User: What surface of this Glutamicibacter helicase does my minibinder cover?

Target: MNASLHTVAIGGLSRSALKSKLRDRGIQLNDFANQLVLHPVFNNVQAPIVKHFAIRRLADLGLNDGASLSEVFSAAQRHHLSLCPVTAGPYLRLAYTNQPMSKHSVLNVGKAPNSSLTVASVALGDDEFPKGFYLRTVDDQQWLRGYRCTDEHLFSADDHFIFLAAS

Starting binder: SDEGFTPDERDIVDELEERLEEFREENGVSAEELEERMRRFMRLVRLGIRFLKLIWGGSFTPEDFEQLRKEFEKFIRELEEELRRR

In silico complex, binder last:
């Protein structure tokens, strides 16, 4: 795990500047990530600010039998972790330069792709709109991806989420 | 319906189902337990493709197809071993 993910500067870049940096690094976006980047939350560029992030496996939050997204967020709150701003996703992707390649079996239904990191963020819309970003590297290709779910979906105890550390 | 499957994803599902039918015919498989294991395997394949698309916004890569074929070959070997025990 790259220690630089613990402390990352977010903000300061327009939507177009973020997309240019992602493109220059050869980072691809799936359709859900493109939808997220087009959301109005990216219209107002905030001044850069350093944030402290925490990566947790759901089992380490006491979720040994899997959990819905709302249960994940409740457990995080009990562990003094906060949700990330959705806008943090691209900055986290740019900072995470050595993510291991994902090797995933589609027969592991419901589990996040192996070695992926899901960015825990407040929903921007209903269940048809992507819930937030996740980070994956496959075939030496880094991805900034979005995911979408309802609360009927159960994340695996082995899944990893990124939160803001309590400030 | 196979809504949301790419042609390549549909092709591999059809390929695996055809290979299961051939296995069934060649080995005289009639035991309900083995039939249910074959059906369950294909349910997991279809669900896995759907979950990758619907939740994780992805599609099969060439590596994903290769991994699925390896898992299918392992499954077939397990069925062959079970048939020898019967």
């Amino acid at each position: 795990m790259n220690a630089s993910l613990h402390t990352v500067a977010i903000g300061g870049l327009s939507r177009s500047a973020l997309k240019s940096k992602l493109r220059d690094r050869g980072i691809q976006l799936n359709d859900f990530a493109n939808q997220l980047v087009l959301h109005p939350v990216f219209n107002n560029v905030q001044a850069p600010i350093v944030k402290h992030f925490a990566i947790r496996r759901l089992a380490d939050l006491g979720l040994n039998d899997g959990a819905s997204l709302s249960e994940v967020f409740s457990a995080a709150q009990r562990h003094h972790l906060s949700l990330c701003p959705v806008t943090a996703g691209p900055y986290l992707r740019l900072a995470y330069t050595n993510q291991p390649m994902s090797k995933h079996s589609v027969l592991n239904v419901g589990k996040a792709p192996n070695s992926s990191l899901t960015v825990a963020s407040v929903a921007l819309g209903d269940d048809e709109f992507p819930k937030g970003f996740y980070l994956r590297t496959v075939d030496d290709q880094q991805w900034l991806r979005g995911y979408r779910c309802t609360d009927e979906h159960l994340f695996s105890a082995d899944d990893h989420f990124i939160f803001l550390a309590a400030s | 319906s196979d809504e949301g499957f790419t042609p390549d994803e549909r092709d591999i599902v059809d390929e695996l189902e055809e290979r299961l039918e051939e296995f069934r015919e060649e080995n005289g498989v009639s035991a309900e337990e083995l039939e249910e294991r074959m059906r369950r395997f294909m349910r997991l394949v279809r669900l896995g493709i759907r979950f990758l698309k619907l939740i994780w916004g992805g599609s099969f890569t060439p590596e994903d197809f290769e991994q699925l074929r390896k898992e299918f070959e392992k499954f077939i070997r397990e069925l062959e071993e079970e048939l020898r025990r019967r």

Reply: It covers a target loop that presents V106, L107 and V109, a neighbouring aromatic patch of Y134, Y147 and F155, and an acidic spot at D139. The structures and binding effects are computed, not measured, and may be mistaken. Each variant is compared with the baseline, the best design so far.

User: Binder E71 hydrogen-bonds to target S105 and rests against L107. Claim: E71D makes a better binder. Agree or disagree?

Reply: Agree, it is predicted to bind better and becomes the baseline. Aspartate keeps both contacts, and binder T61 now meets target V138. The shorter side chain may let the binder settle closer.

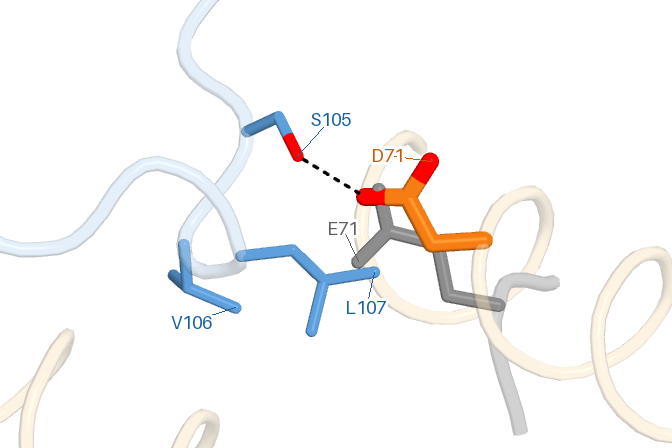
E71D beside target S105, V106 and L107, with the old side chain gray, the new one orange and target residues blue. Dashes in these pictures mark polar contacts in a single prediction; the discussion ignores those that don't recur across predictions.

User: Binder F60, in a loop, lies against target V106. Tell me whether F60L improves affinity.

Reply: Yes, predicted affinity improves greatly, and F60L is carried forward. Leucine only grazes V106, while binder I55 gains contact with target C149. Less bulk may ease the fit, though the contacts hardly explain so large a gain.

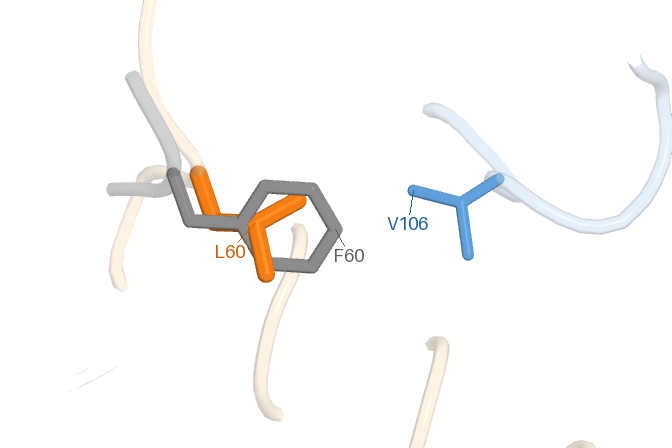
F60L beside target V106.

User: Binder F51 contacts target V109, G110 and H153. Does F51Q confer improved recognition?

Reply: No, modelled recognition is unaffected, so F51 stays. Glutamine hydrogen-bonds to the backbone of G110, perhaps offsetting the lost packing.

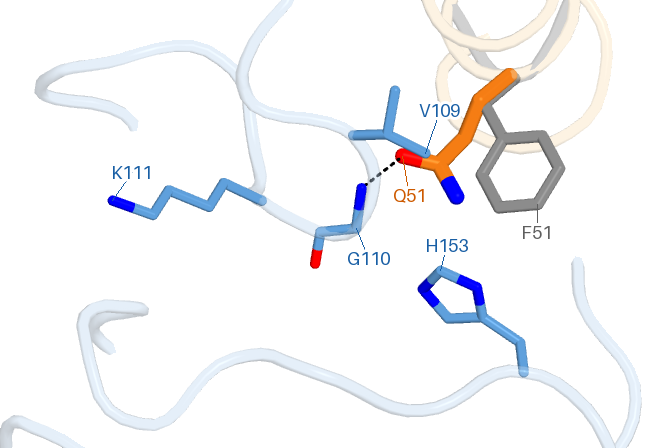
F51Q with target V109, G110, K111 and H153.

User: Binder L54 only brushes target F32 and R148. What's the verdict on L54D?

Reply: Neutral. Predicted binding is unchanged, as is the baseline. Aspartate is just as peripheral as leucine.

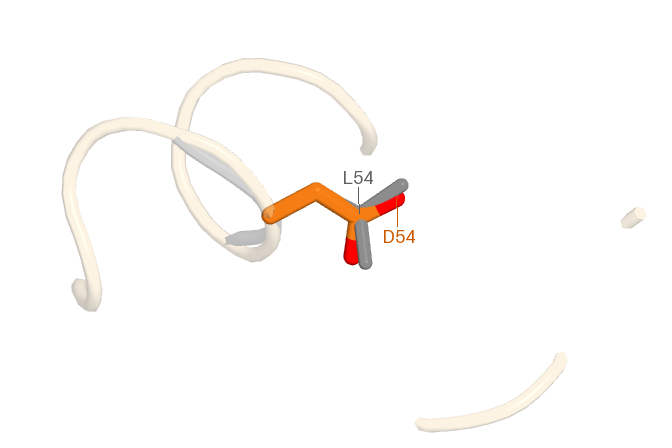
Close-up of L54D.

User: Binder V45 grazes target V106 and L107. I'm deciding whether to order V45D. Does it bind better or worse?

Reply: Far worse, by prediction, so V45 stays. The variant cannot be placed reliably on the target. A charge beside these hydrophobic residues may be costly, or may destabilize the binder's second helix.

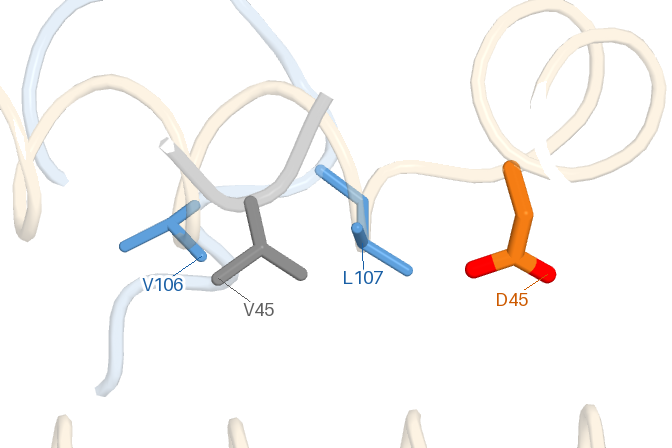
V45D laid onto the earlier design's pose, with target V106 and L107.

User: Binder W56 nestles against target A112, P113, Y134, Y147 and F155, and its backbone hydrogen-bonds to target N30 and Y134. Claim: W56F beats the baseline. Agree or disagree?

Reply: Disagree; computed binding is about equal, and W56 remains. Phenylalanine keeps the backbone bonds and most packing, trading target Y147 for K111. A smaller aromatic ring apparently suffices.

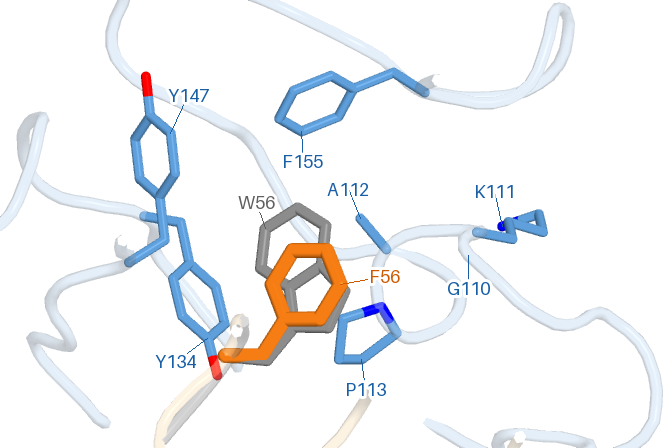
W56F among target K111, A112, P113, Y134, Y147 and F155.

User: Binder G48 scarcely reaches target V106 and V109. Can you tell me whether G48L improves affinity?

Reply: Predicted affinity is steady, so G48 stays. Leucine presses against V106, but binder I55 loses target C149 while contacts form around target D139. These shifts may cancel.

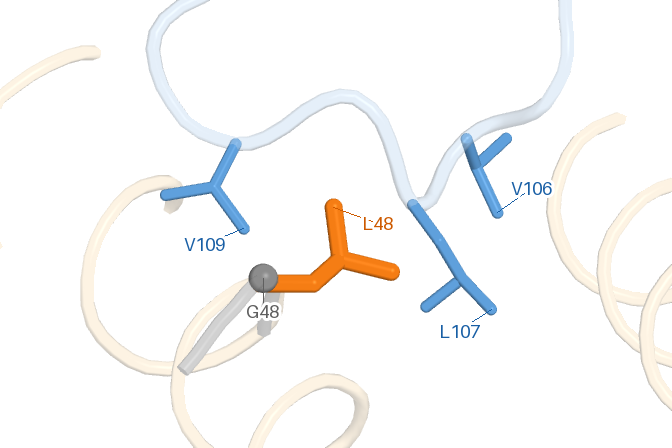
G48L with target V106, L107 and V109.

User: Binder I55 contacts target C149 and H153 and shares a backbone-to-backbone hydrogen bond with R148. Does I55L improve recognition?

Reply: No, expected recognition is the same, and the baseline stands. Leucine keeps those interactions and adds target Y147, suggesting that a hydrophobic residue of equal size serves equally well.

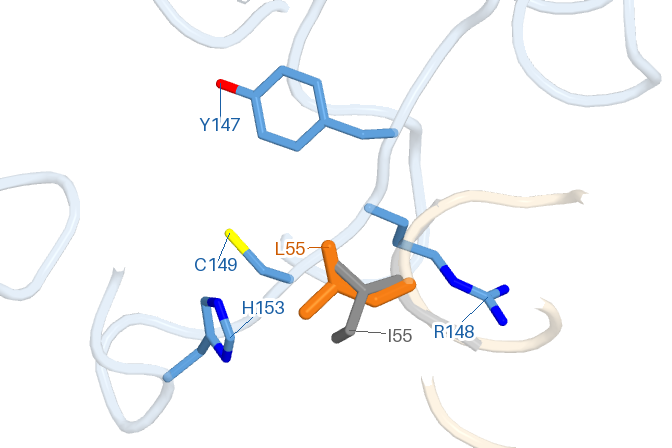
I55L with target Y147, R148, C149 and H153.

User: Binder F41 leans on target L107. What's the verdict on F41A?

Reply: Unfavourable, with weaker predicted binding, so F41 is retained. Alanine hardly reaches L107, and new contacts elsewhere apparently cannot make up for the ring's hydrophobic cover.

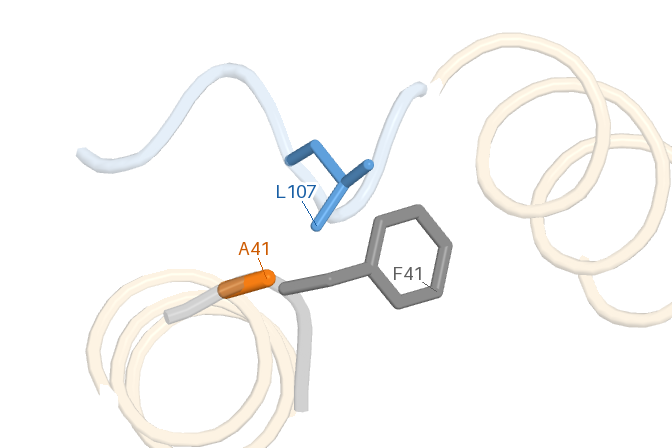
F41A beside target L107.

User: Back at binder L54, on the fringe of target F32 and R148, I'm considering ordering L54E. Better or worse?

Reply: Neither, predicted binding is about the same, and L54 stays. Glutamate, like aspartate, makes little contact, which probably explains the tolerance.

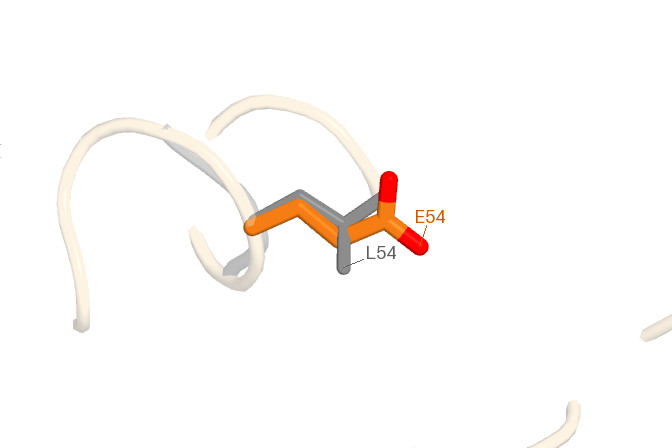
Close-up of L54E.

User: Binder L44 sits against target V109. Claim: the L44N variant is a better binder. Agree or disagree?

Reply: Disagree; it is modelled as about equal and is not adopted. Asparagine still touches V109, so this contact seems not to need a hydrophobic side chain.

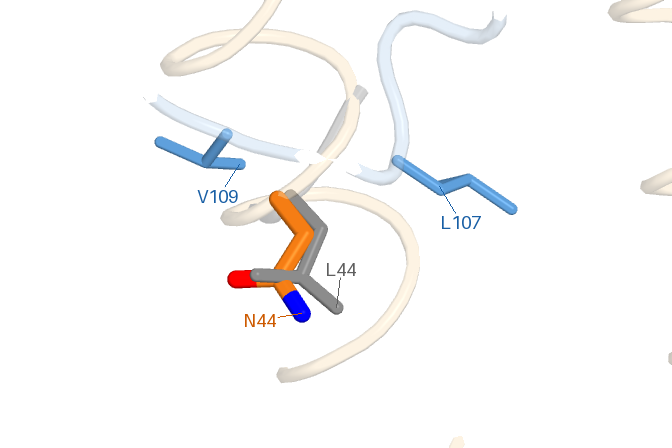
L44N with target L107 and V109.

User: Binder D71 hydrogen-bonds to target S105 and touches L107. Tell me whether D71A improves affinity.

Reply: No, predicted affinity drops, so D71 stays. Alanine loses the hydrogen bond and most contact with L107, and binder Q67 parts from S105. Of the three residues tried here, aspartate seems to combine the bond with the most suitable reach.

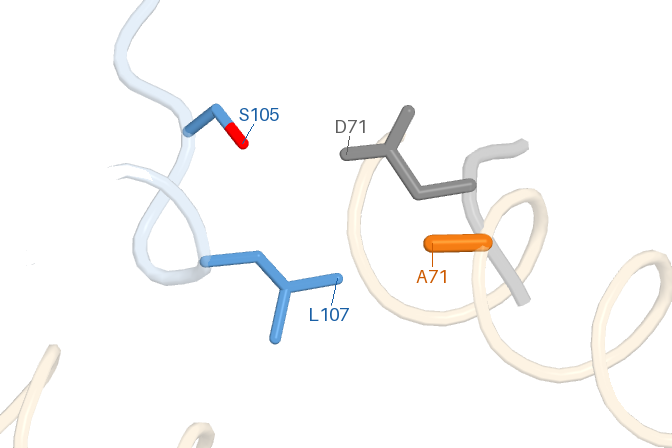
D71A with target S105 and L107.

User: Binder K53 just skims target F32. Does K53M confer improved recognition?

Reply: No, computed recognition is unaffected, and K53 remains. Methionine also only skims F32, so the charge appears dispensable.

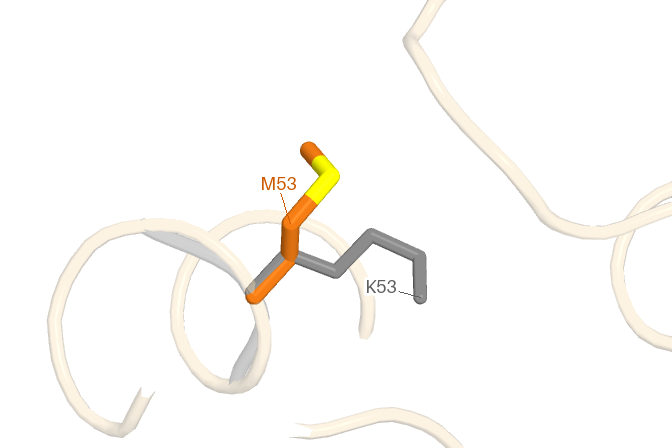
Close-up of K53M.

User: Given that same marginal contact with target F32, what's the verdict on K53R?

Reply: Neutral, with predicted binding unchanged, so the baseline holds. Arginine engages F32 no more than lysine or methionine does, suggesting that this position contributes little.

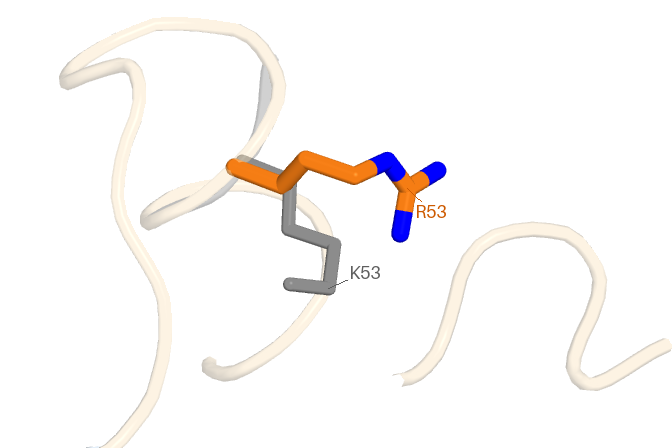
Close-up of K53R.

User: Binder I55 lies against target C149 and H153, its backbone bonded to R148. If I order I55W, should I expect better or worse binding?

Reply: Worse; predicted binding drops, and I55 stays. Tryptophan keeps those interactions and adds packing against target R148 and T150, yet binder E63 loses touch with target D139. Since leucine is tolerated, the large ring may be nudging the binder out of position.

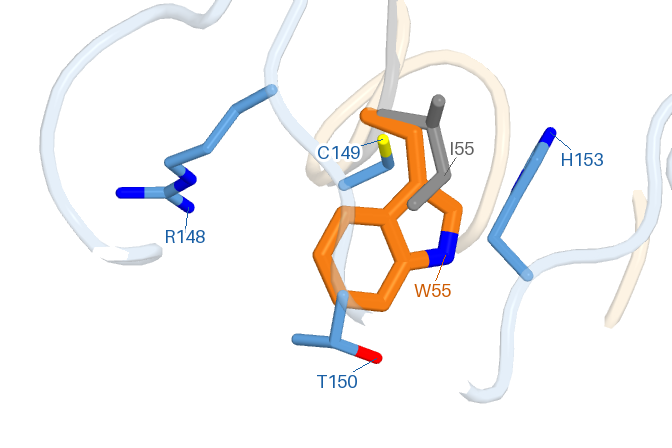
I55W with target R148, C149, T150 and H153.

User: Binder L68 lightly touches target V106. Claim: L68E binds better than the baseline. Agree or disagree?

Reply: Disagree; it is predicted to bind far worse, so L68 is retained. Glutamate rests against V106 and hydrogen-bonds to its backbone, so the contacts don't explain the drop. Burying a charge, or disturbing the binder's own core, may be responsible.

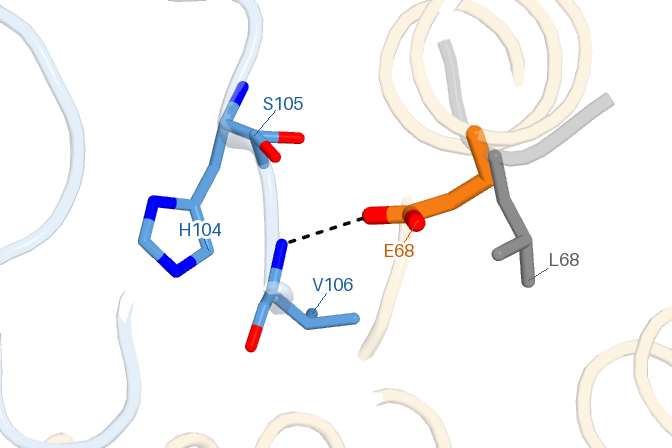
L68E with target H104, S105 and V106.

User: Binder E63 sits against target D139, acid beside acid. Can you tell me whether E63S improves affinity?

Reply: Yes, predicted affinity improves, and this replacement joins the baseline. Serine hydrogen-bonds to D139 through both side chain and backbone, and binder W56 gains bonds to the backbone of target G110 and K111. Exchanging charge repulsion for hydrogen bonding is the likely benefit.

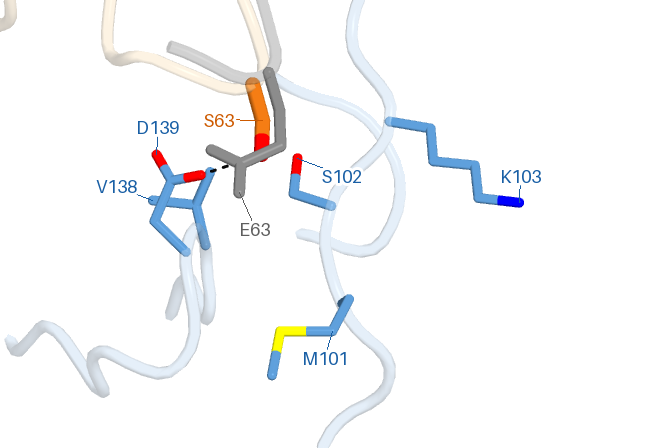
E63S with target S102, K103, V138 and D139.

User: Binder P62 rests against target D139. Does P62K improve recognition?

Reply: No, modelled recognition is unaffected, so P62 stays. The lysine's backbone hydrogen-bonds to D139, but no salt bridge appears and binder T61 loses its own bond to D139, plausibly an even trade.

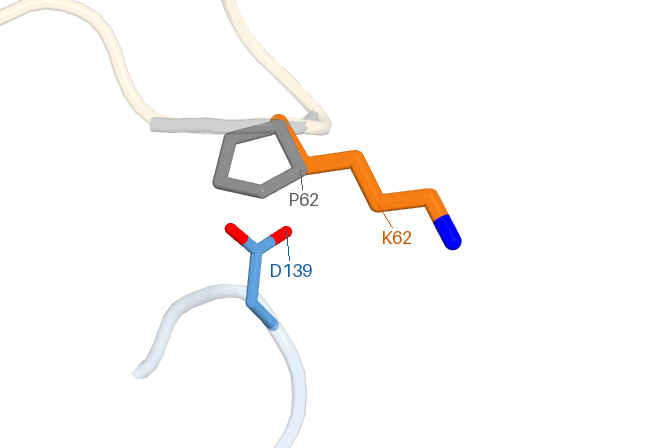
P62K beside target D139.

User: Which design is best overall?

Reply: The one carrying E71D, F60L and E63S, which has a confidently modelled interface and is predicted to bind far better than the starting binder.

Its sequence: SDEGFTPDERDIVDELEERLEEFREENGVSAEELEERMRRFMRLVRLGIRFLKLIWGGSLTPSDFEQLRKDFEKFIRELEEELRRR

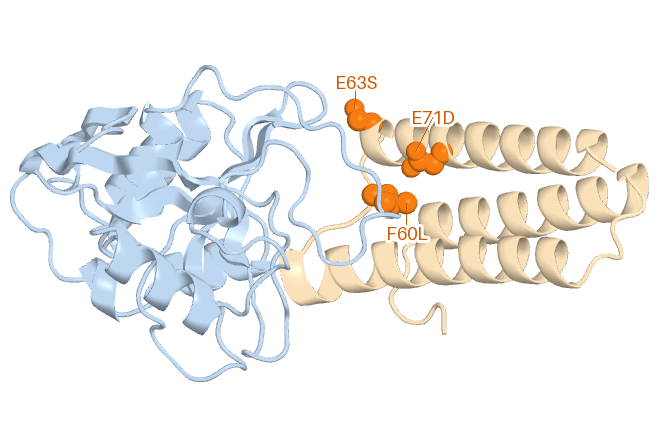
The whole final complex, with the target pale blue, the binder pale orange and the side chains from E71D, F60L and E63S as orange spheres.

User: What does this target want from a binder?

Reply: The predictions favour hydrophobic cover for the target's loop, with binder F41 on target L107, and binder L47 and F51 on target V109, although glutamine can stand in at 51. Binder position 56 suits an aromatic ring against the target's aromatic patch, and 55 suits isoleucine or leucine. The binder's backbone from 55 to 57 hydrogen-bonds to target R148, Y134 and N30.

Smaller side chains are favoured at three binder positions: leucine at 60, aspartate at 71 for target S105, and serine at 63 for target D139. Binder D64 also forms a salt bridge with target R136, though no variant tests its value. Binder positions 44, 48, 53, 54 and 62 accept the replacements tried without predicted gain.

The predictions argue against acidic residues at binder positions 45 and 68, glutamate at 63, tryptophan at 55, and alanine at 41 or 71. They favour side chains whose size and charge match the local surface over those that merely add contacts.